Scientist: The target is a possible ribosomal-protein-alanine acetyltransferase from Psychrobacter. How does the starting design, a 63-residue minibinder, sit on it?

Target: MLAIKVLSTASVENHPIIQAVANIETVIQPQDAWGYQTIVELLAQDIIDLLAVYQSKKVVGYCLYQVVFEQAEILRIGTHPDYQRQGVASRIFARLEAELQAKQVESLLLEVRADNVPAIALYEQQAFAVIHKRKGYYHLLGQPAVDALIMQRVYN

Starting binder: EIREILKGMTREELKKGRKEAIELGREIYENIDNGIDRSELIIELMPLLKPYIDVLYGSSSVV

Predicted structure:
């Protein structure tokens, strides 16, 4: 059974959740992981929340997002590899929709590498569509530049 | 383009710039006539906000 908690602060009671998210970041993003301190700094901003998904008291998925007036943007989203294809991502998007509609948010944006075909397919299944492209946005030293796709889901 | 401009800034300048962009957006939003489509303001502001995070902390969307 999946449970969800939404955090708006990095207070002491949230330390274990934030560390668990940072640990998942290391597994799925080893070259660009957001650590505990980065997540704390982000949560200090009043427009940013962290959504965490639990299975059996273990954090298995997360979404960091920001809300500005009637729009939101996903900053990071991830599912632990051992729990993929078990509805974690769908549960994240369902809860995120409820949270955002309660704040009168009209659309949700995200930015994804153009070469991340599996993620793009998942976002299209969640009713996102590509609305813009930033040419050459992702550039690691010694690698070709990769475009960023801006994808949008409109609520209502 | 915007990411390259931001890469030339210090961490302190980036944090200040992001905070100022958010604050300016709030001031404009609160003072704009209700008959004006506020989504245009958000469309202009949102593309500026995430690149600060990307330069400060590194970026990608992953599931």
């Amino acid at each position: 059974m999946l449970a969800i908690k939404v955090l708006s602060t990095a207070s002491v009671e949230n330390h274990p959740i934030i560390q668990a998210v940072a640990n998942i970041e290391t597994v799925i993003q080893p070259q660009d992981a957001w650590g505990y301190q980065t997540i704390v700094e982000l949560l200090a901003q009043d427009i940013i929340d962290l959504l965490a998904v639990y299975q059996s008291k273990k954090v298995v998925g997360y979404c960091l997002y920001q809300v500005v007036f009637e729009q939101a943007e996903i900053l990071r989203i991830g599912t632990h590899p051992d729990y993929q294809r078990q509805g974690v991502a769908s549960r994240i998007f369902a809860r995120l929709e409820a949270e955002l509609q309660a704040k009168q948010v009209e659309s949700l944006l995200l930015e994804v590498r153009a070469d991340n075909v599996p993620a793009i397919a998942l976002y299209e299944q969640q009713a996102f569509a590509v609305i813009h492209k930033r040419k050459g946005y992702y550039h690691l030293l010694g690698q070709p530049a990769v475009d960023a796709l801006i994808m949008q889901r409109v609520y209502n | 383009e915007i990411r390259e401009i931001l890469k030339g800034m210090t961490r302190e300048e980036l944090k200040k710039g992001r905070k100022e962009a958010i604050e300016l957006g709030r001031e404009i939003y609160e003072n704009i006539d209700n008959g004006i489509d506020r989504s245009e303001l958000i469309i202009e502001l949102m593309p500026l906000l995430k690149p600060y995070i990307d330069v400060l902390y590194g970026s990608s969307s992953v599931v």

Colleague: The structures are models, so every effect on binding is a prediction, not a measurement. The binder's third helix lays I42, M46 and K50 across the target's strands and the turn at F69 and E70, while I53 and Y57 reach the target's W34 and L42. Its second helix adds salt bridges to the target's E41 and D46, and its first touches the target's Y137.

Scientist: The first candidate carries S61I, in the binder's tail. Is predicted binding tighter or looser?

Colleague: Neither, really. Serine only grazes the target's E111, and the model cannot place the isoleucine reliably, so there is little to interpret. The starting design remains the incumbent.

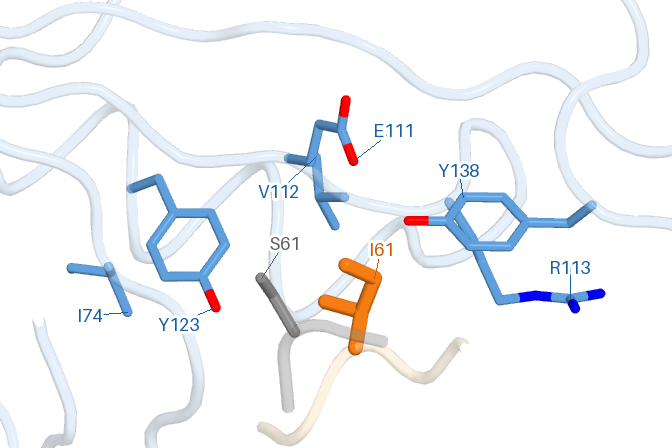
S61I near the target's E111, R113 and Y138, with the old side chain gray, the new one orange and target residues blue. Here and below, any dashes link polar atoms that lie close in one sampled model; the description keeps to bonds found in a majority of the models.

Scientist: If I42L and P47L go into the third helix, is the modeled complex more or less stable?

Colleague: More stable, and this becomes the incumbent. Binder L42 keeps the target's F69 and Q71, gives up E70 and gains a backbone hydrogen bond to Q71. Where proline hardly reached the target's R134, L47 rests against H132, R134 and I150 and makes a backbone hydrogen bond to R134. Leucine offers more nonpolar surface than proline and suits a helix better, but either mutation could be responsible.

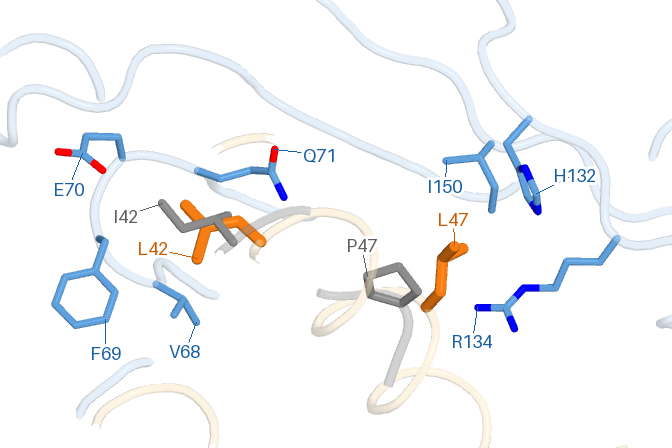
I42L and P47L with the target's F69, Q71, H132, R134 and I150.

Scientist: Up, down or flat: what does Y57R do to predicted binding?

Colleague: Down, so we keep tyrosine. Near the end of the third helix, it lies against the target's W34, T38 and L42 and hydrogen-bonds to E41. Arginine might seem a natural partner for that glutamate, but its position is uncertain in the model. Losing the ring's packing is a plausible cause.

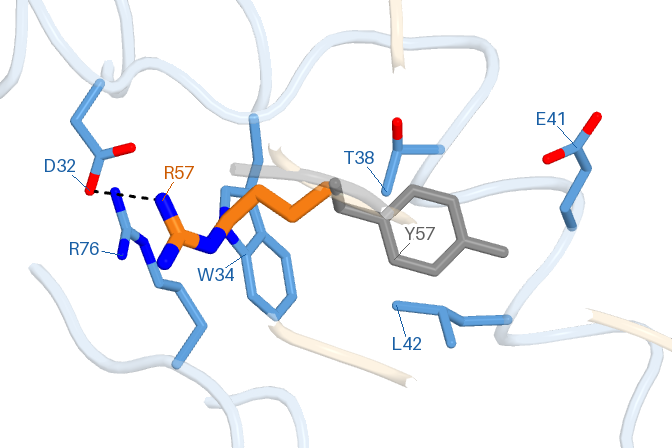
Y57R among the target's W34, T38, E41 and L42.

Scientist: Is the S59T candidate predicted to be the better binder?

Colleague: No, it is comparable, and the incumbent stays. This tail residue keeps its backbone hydrogen bond to the target's D32, adds another to R76 and touches Y138. Threonine's extra methyl group seems to fit, but the new contacts bring no clear advantage.

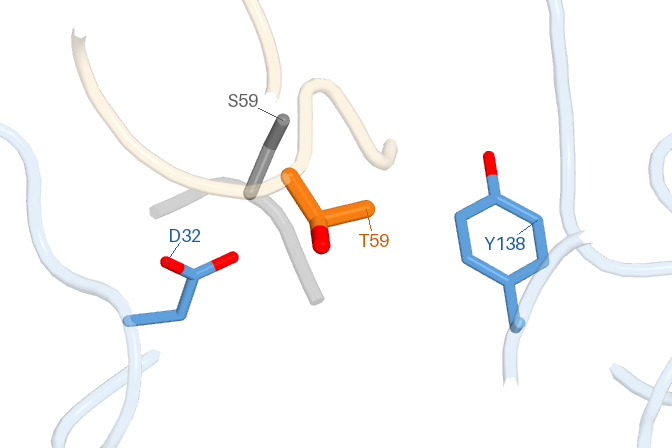
S59T beside the target's D32 and Y138.

Scientist: Do the models give tighter or looser binding after M46L?

Colleague: Much tighter, and it becomes the incumbent. In the middle of the third helix, methionine was touching the target's E73 and L109. Leucine keeps both and adds Q66, V68, Q71 and A72. Several are polar, but their carbon atoms offer packing surface, which a branched, less flexible side chain probably fits more snugly. Binder S39 also gains a hydrogen bond to the target's E106, though L42 and L47 lose some contacts.

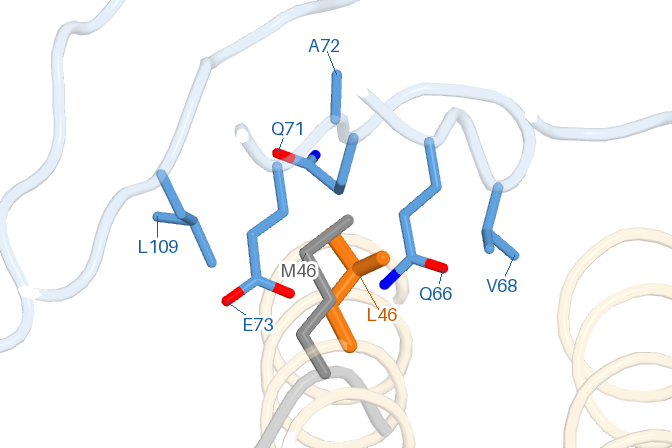
M46L with the target's Q66, V68, Q71, A72, E73 and L109.

Scientist: With R38A and P51K together, is the complex expected to be more or less stable?

Colleague: Far less stable, so neither is kept. Alanine removes binder R38's salt bridge to the target's E70. Binder P51 rested on the target's R134, whereas lysine only brushes R134 and Y137 and brings a positive charge toward an arginine. The binder also shifts, losing its R3 contacts with the target's Y137 and its K15 salt bridge to E41. The two mutations' effects can't be separated.

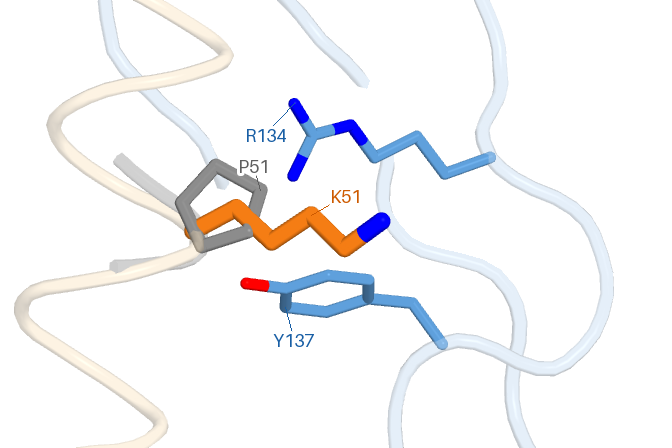
P51K near the target's R134 and Y137.

Scientist: Does L45F send predicted binding up, down or leave it flat?

Colleague: Down, and the incumbent stands. Leucine at this third-helix position scarcely meets the target's V68. Phenylalanine packs against it properly, but neighboring binder L46 loses the target's E73. The larger ring may gain its contact by unsettling a more useful one.

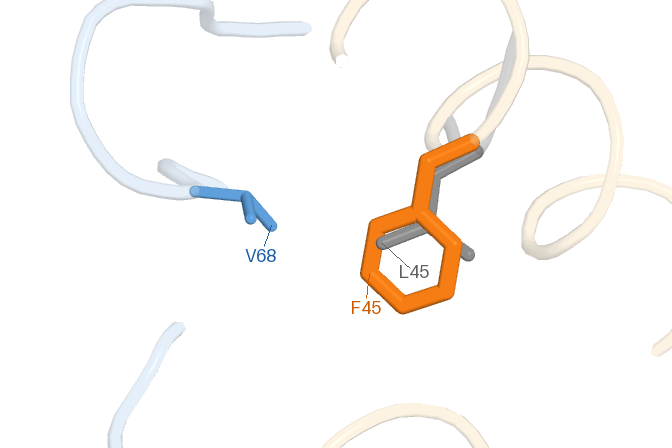
L45F beside the target's V68.

Scientist: Is a candidate with K50W and D54T predicted to bind better?

Colleague: No, far worse, and both are dropped. Binder K50 lies along the target's E73, L75 and E111. Tryptophan loses L75 and removes a positive charge between two glutamates. Threonine at 54 keeps the hydrogen bond to the target's Y137 and ends the like-charge approach to E111, which looks harmless. I suspect the tryptophan, but it isn't tested alone.

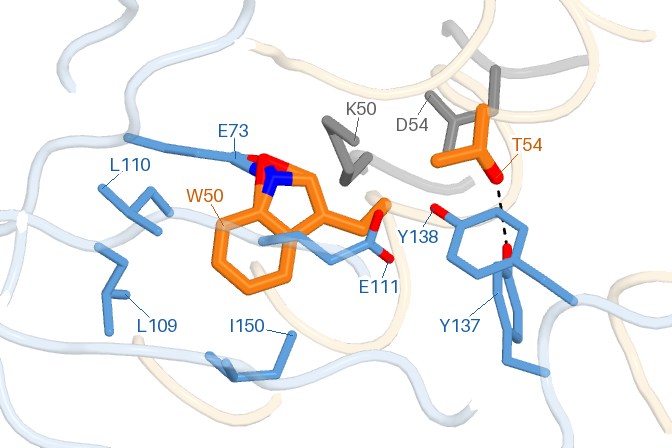
K50W and D54T with the target's E73, E111 and Y137.

Scientist: Tighter or looser in the prediction after Y57I?

Colleague: Much looser, so tyrosine stays. Isoleucine still touches the target's W34 and T38, but loses L42, the hydrogen bond to E41 and the backbone hydrogen bond to W34. Binder S59 also lets go of the target's D32. Being hydrophobic is apparently not enough here without tyrosine's reach and hydroxyl group.

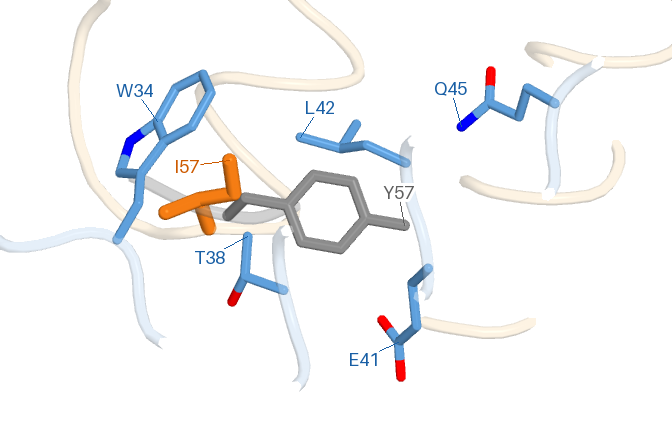
Y57I with the target's W34, T38, E41 and L42.

Scientist: Would L46V make the modeled complex more or less stable?

Colleague: About equally stable, and leucine is retained. Valine loses the target's Q66 and A72 but holds V68, Q71, E73 and L109, while binder L47 picks up L109 as well. That suggests a compact, branched side chain matters more here than touching every neighbor.

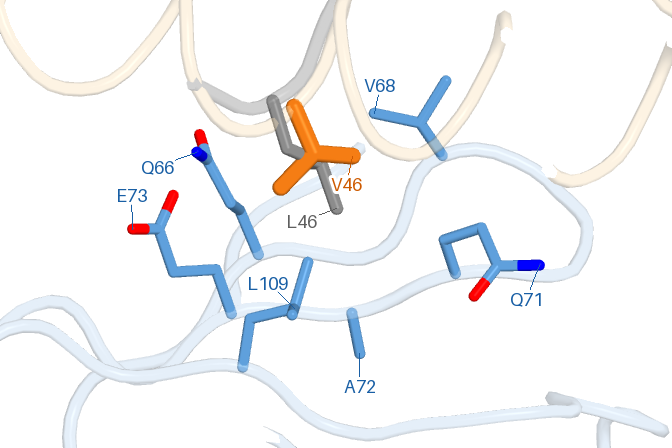
L46V with the target's Q66, V68, Q71, A72, E73 and L109.

Scientist: Up, down or flat for predicted binding with S59Q and S61L in the tail?

Colleague: Down, so both serines remain. Glutamine keeps the backbone hydrogen bond to the target's D32 and adds contact with Y138. Leucine trades S61's backbone hydrogen bond to the target's Q29 for packing against R113. That may be a poor trade in a polar region, but the contacts don't settle which mutation costs more.

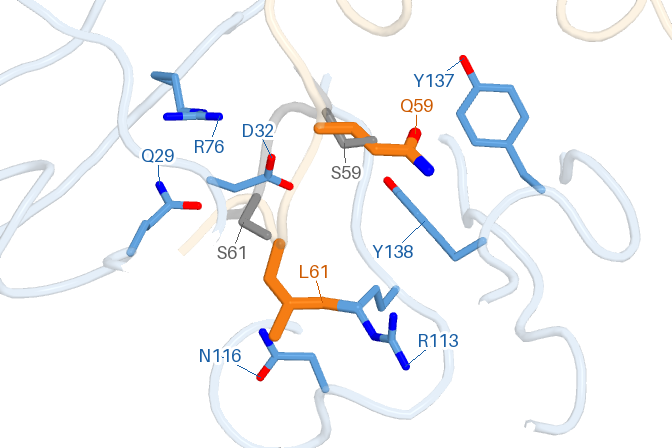
S59Q and S61L with the target's Q29, D32, R113 and Y138.

Scientist: Is R3M, in the first helix, predicted to make a better binder?

Colleague: No, a comparable one, and the incumbent is unchanged. Arginine both leans on the target's Y137 and hydrogen-bonds to its backbone. Methionine keeps only the packing, so that hydrogen bond seems dispensable when another long side chain takes its place.

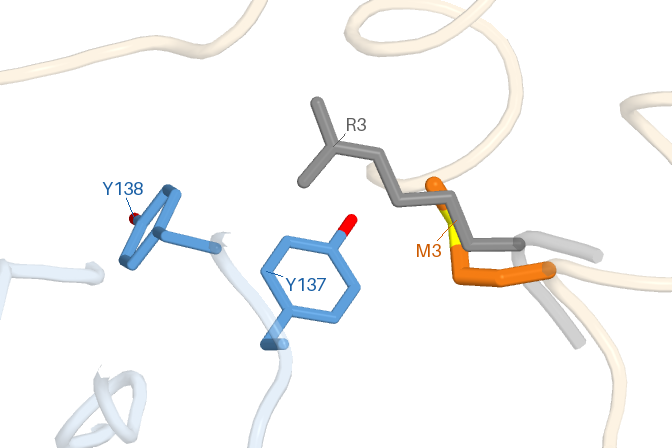
R3M beside the target's Y137 and Y138.

Scientist: Should we expect tighter or looser binding from R11Y with Y57L?

Colleague: Much looser, and neither goes forward. Binder R11, in the second helix, forms a salt bridge with the target's E41 that tyrosine cannot replace. Leucine at 57 keeps the target's W34 and T38 but loses L42 and both hydrogen bonds. Binder K15's salt bridge goes too, so E41 loses three polar partners at once. Either mutation could contribute.

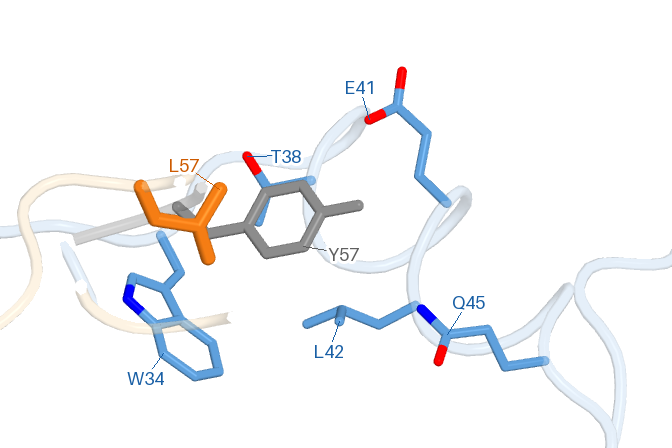
Y57L with the target's W34, T38, E41 and L42.

Scientist: If L46R goes in, is the predicted complex more or less stable?

Colleague: Far less stable, so leucine stays. Arginine forms salt bridges with the target's E73 and E111, but abandons Q66, V68, Q71 and A72 and comes close to the positive R134. Binder S39 and I43 lose their hold on the target's E106 and Q71, respectively. The new ion pairs apparently cannot pay for the lost fit.

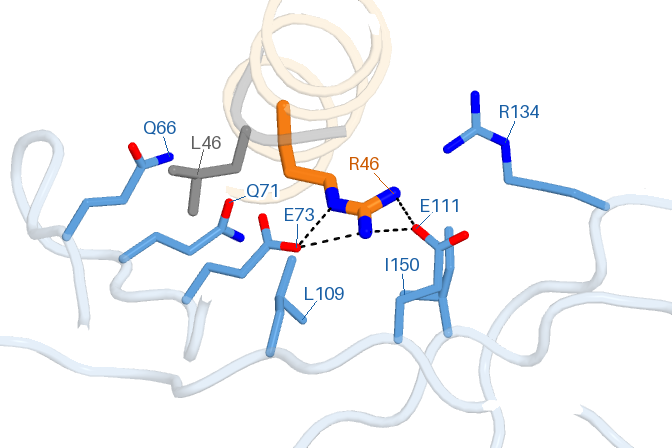
L46R with the target's Q71, E73, L109, E111 and R134.

Scientist: Where does predicted binding go with I2W and Y57L: up, down or flat?

Colleague: Sharply down, and both are discarded. Binder I2 only skims the target's R134, and tryptophan finds no lasting contact. Leucine at 57 again loses the target's L42 and the hydrogen bonds to E41 and W34. Given the similar result for isoleucine alone, losing tyrosine is the likelier cause, though this pair doesn't isolate it.

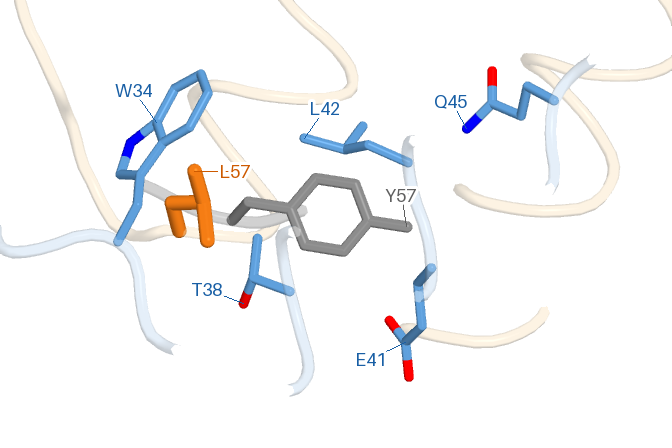
Y57L among the target's W34, T38, E41, L42 and Q45.

Scientist: Is the candidate with S39D and L46F predicted to be better?

Colleague: No, much worse, and the incumbent holds. Aspartate replaces binder S39's hydrogen bond to the target's E106 with a meeting of two negative charges. Phenylalanine keeps the target's E73 and L109 and reaches I150, but leaves Q66, V68, Q71 and A72, much as arginine does. Repulsion and poor fit are both plausible causes.

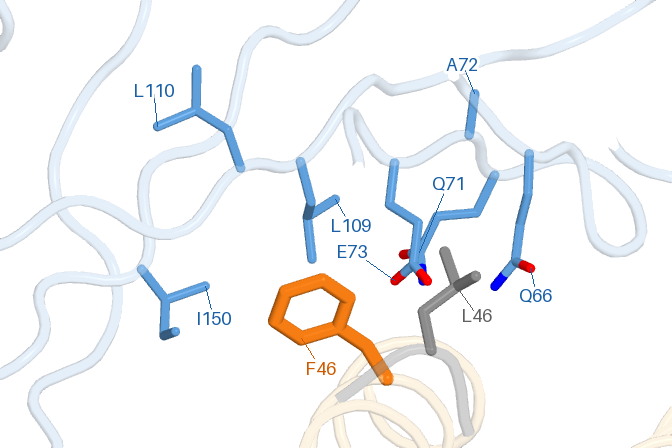
L46F with the target's Q66, Q71, A72, E73, L109 and I150.

Scientist: Is modeled binding tighter or looser after E1S, at the binder's N-terminus?

Colleague: Tighter, and it becomes the incumbent. Glutamate only just touches the target's Y137, and serine makes no consistent contact. Far along the chain, binder S60 gains a backbone hydrogen bond to the target's D32, but the local contacts don't explain the improvement.

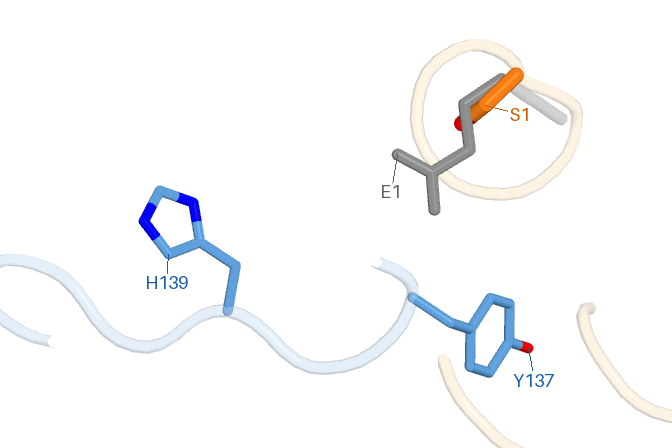
E1S near the target's Y137 and H139.

Scientist: Which design comes out best overall?

Colleague: The one carrying E1S, I42L, M46L and P47L. It is predicted to bind far better than the start, with a confidently modeled interface.

Final binder: SIREILKGMTREELKKGRKEAIELGREIYENIDNGIDRSELLIELLLLLKPYIDVLYGSSSVV

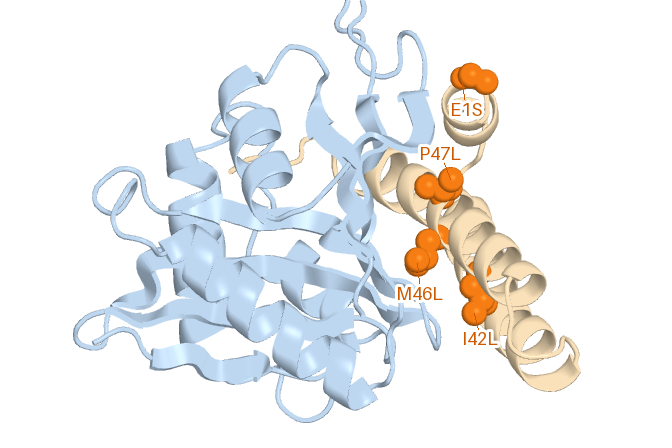
The whole final complex, with the target pale blue, the binder pale orange and side chains that differ from the start as orange spheres.

Scientist: So what does this target want from a binder?

Colleague: The predictions favor a helix anchored at two positions. Binder position 46 needs a compact, branched hydrophobic residue, leucine or valine, against the target's V68, Q71, E73 and L109. Position 57 favors tyrosine, spanning the target's W34, T38 and L42 and hydrogen-bonding to E41.

Leucines at binder positions 42 and 47 are favored as a pair, and serine is preferred to glutamate at 1. On evidence from paired mutations only, the models also support keeping binder R11, R38 and K50 near target glutamates, S39 by the target's E106 and P51 by its R134. Binder positions 3, 59 and 61 each tolerate the single substitution tried.

They argue against long or bulky residues at binder position 46, phenylalanine at 45, aliphatic residues or arginine at 57, and probably an acid at 39. Added contacts, even salt bridges, are not expected to help if they disturb the anchors.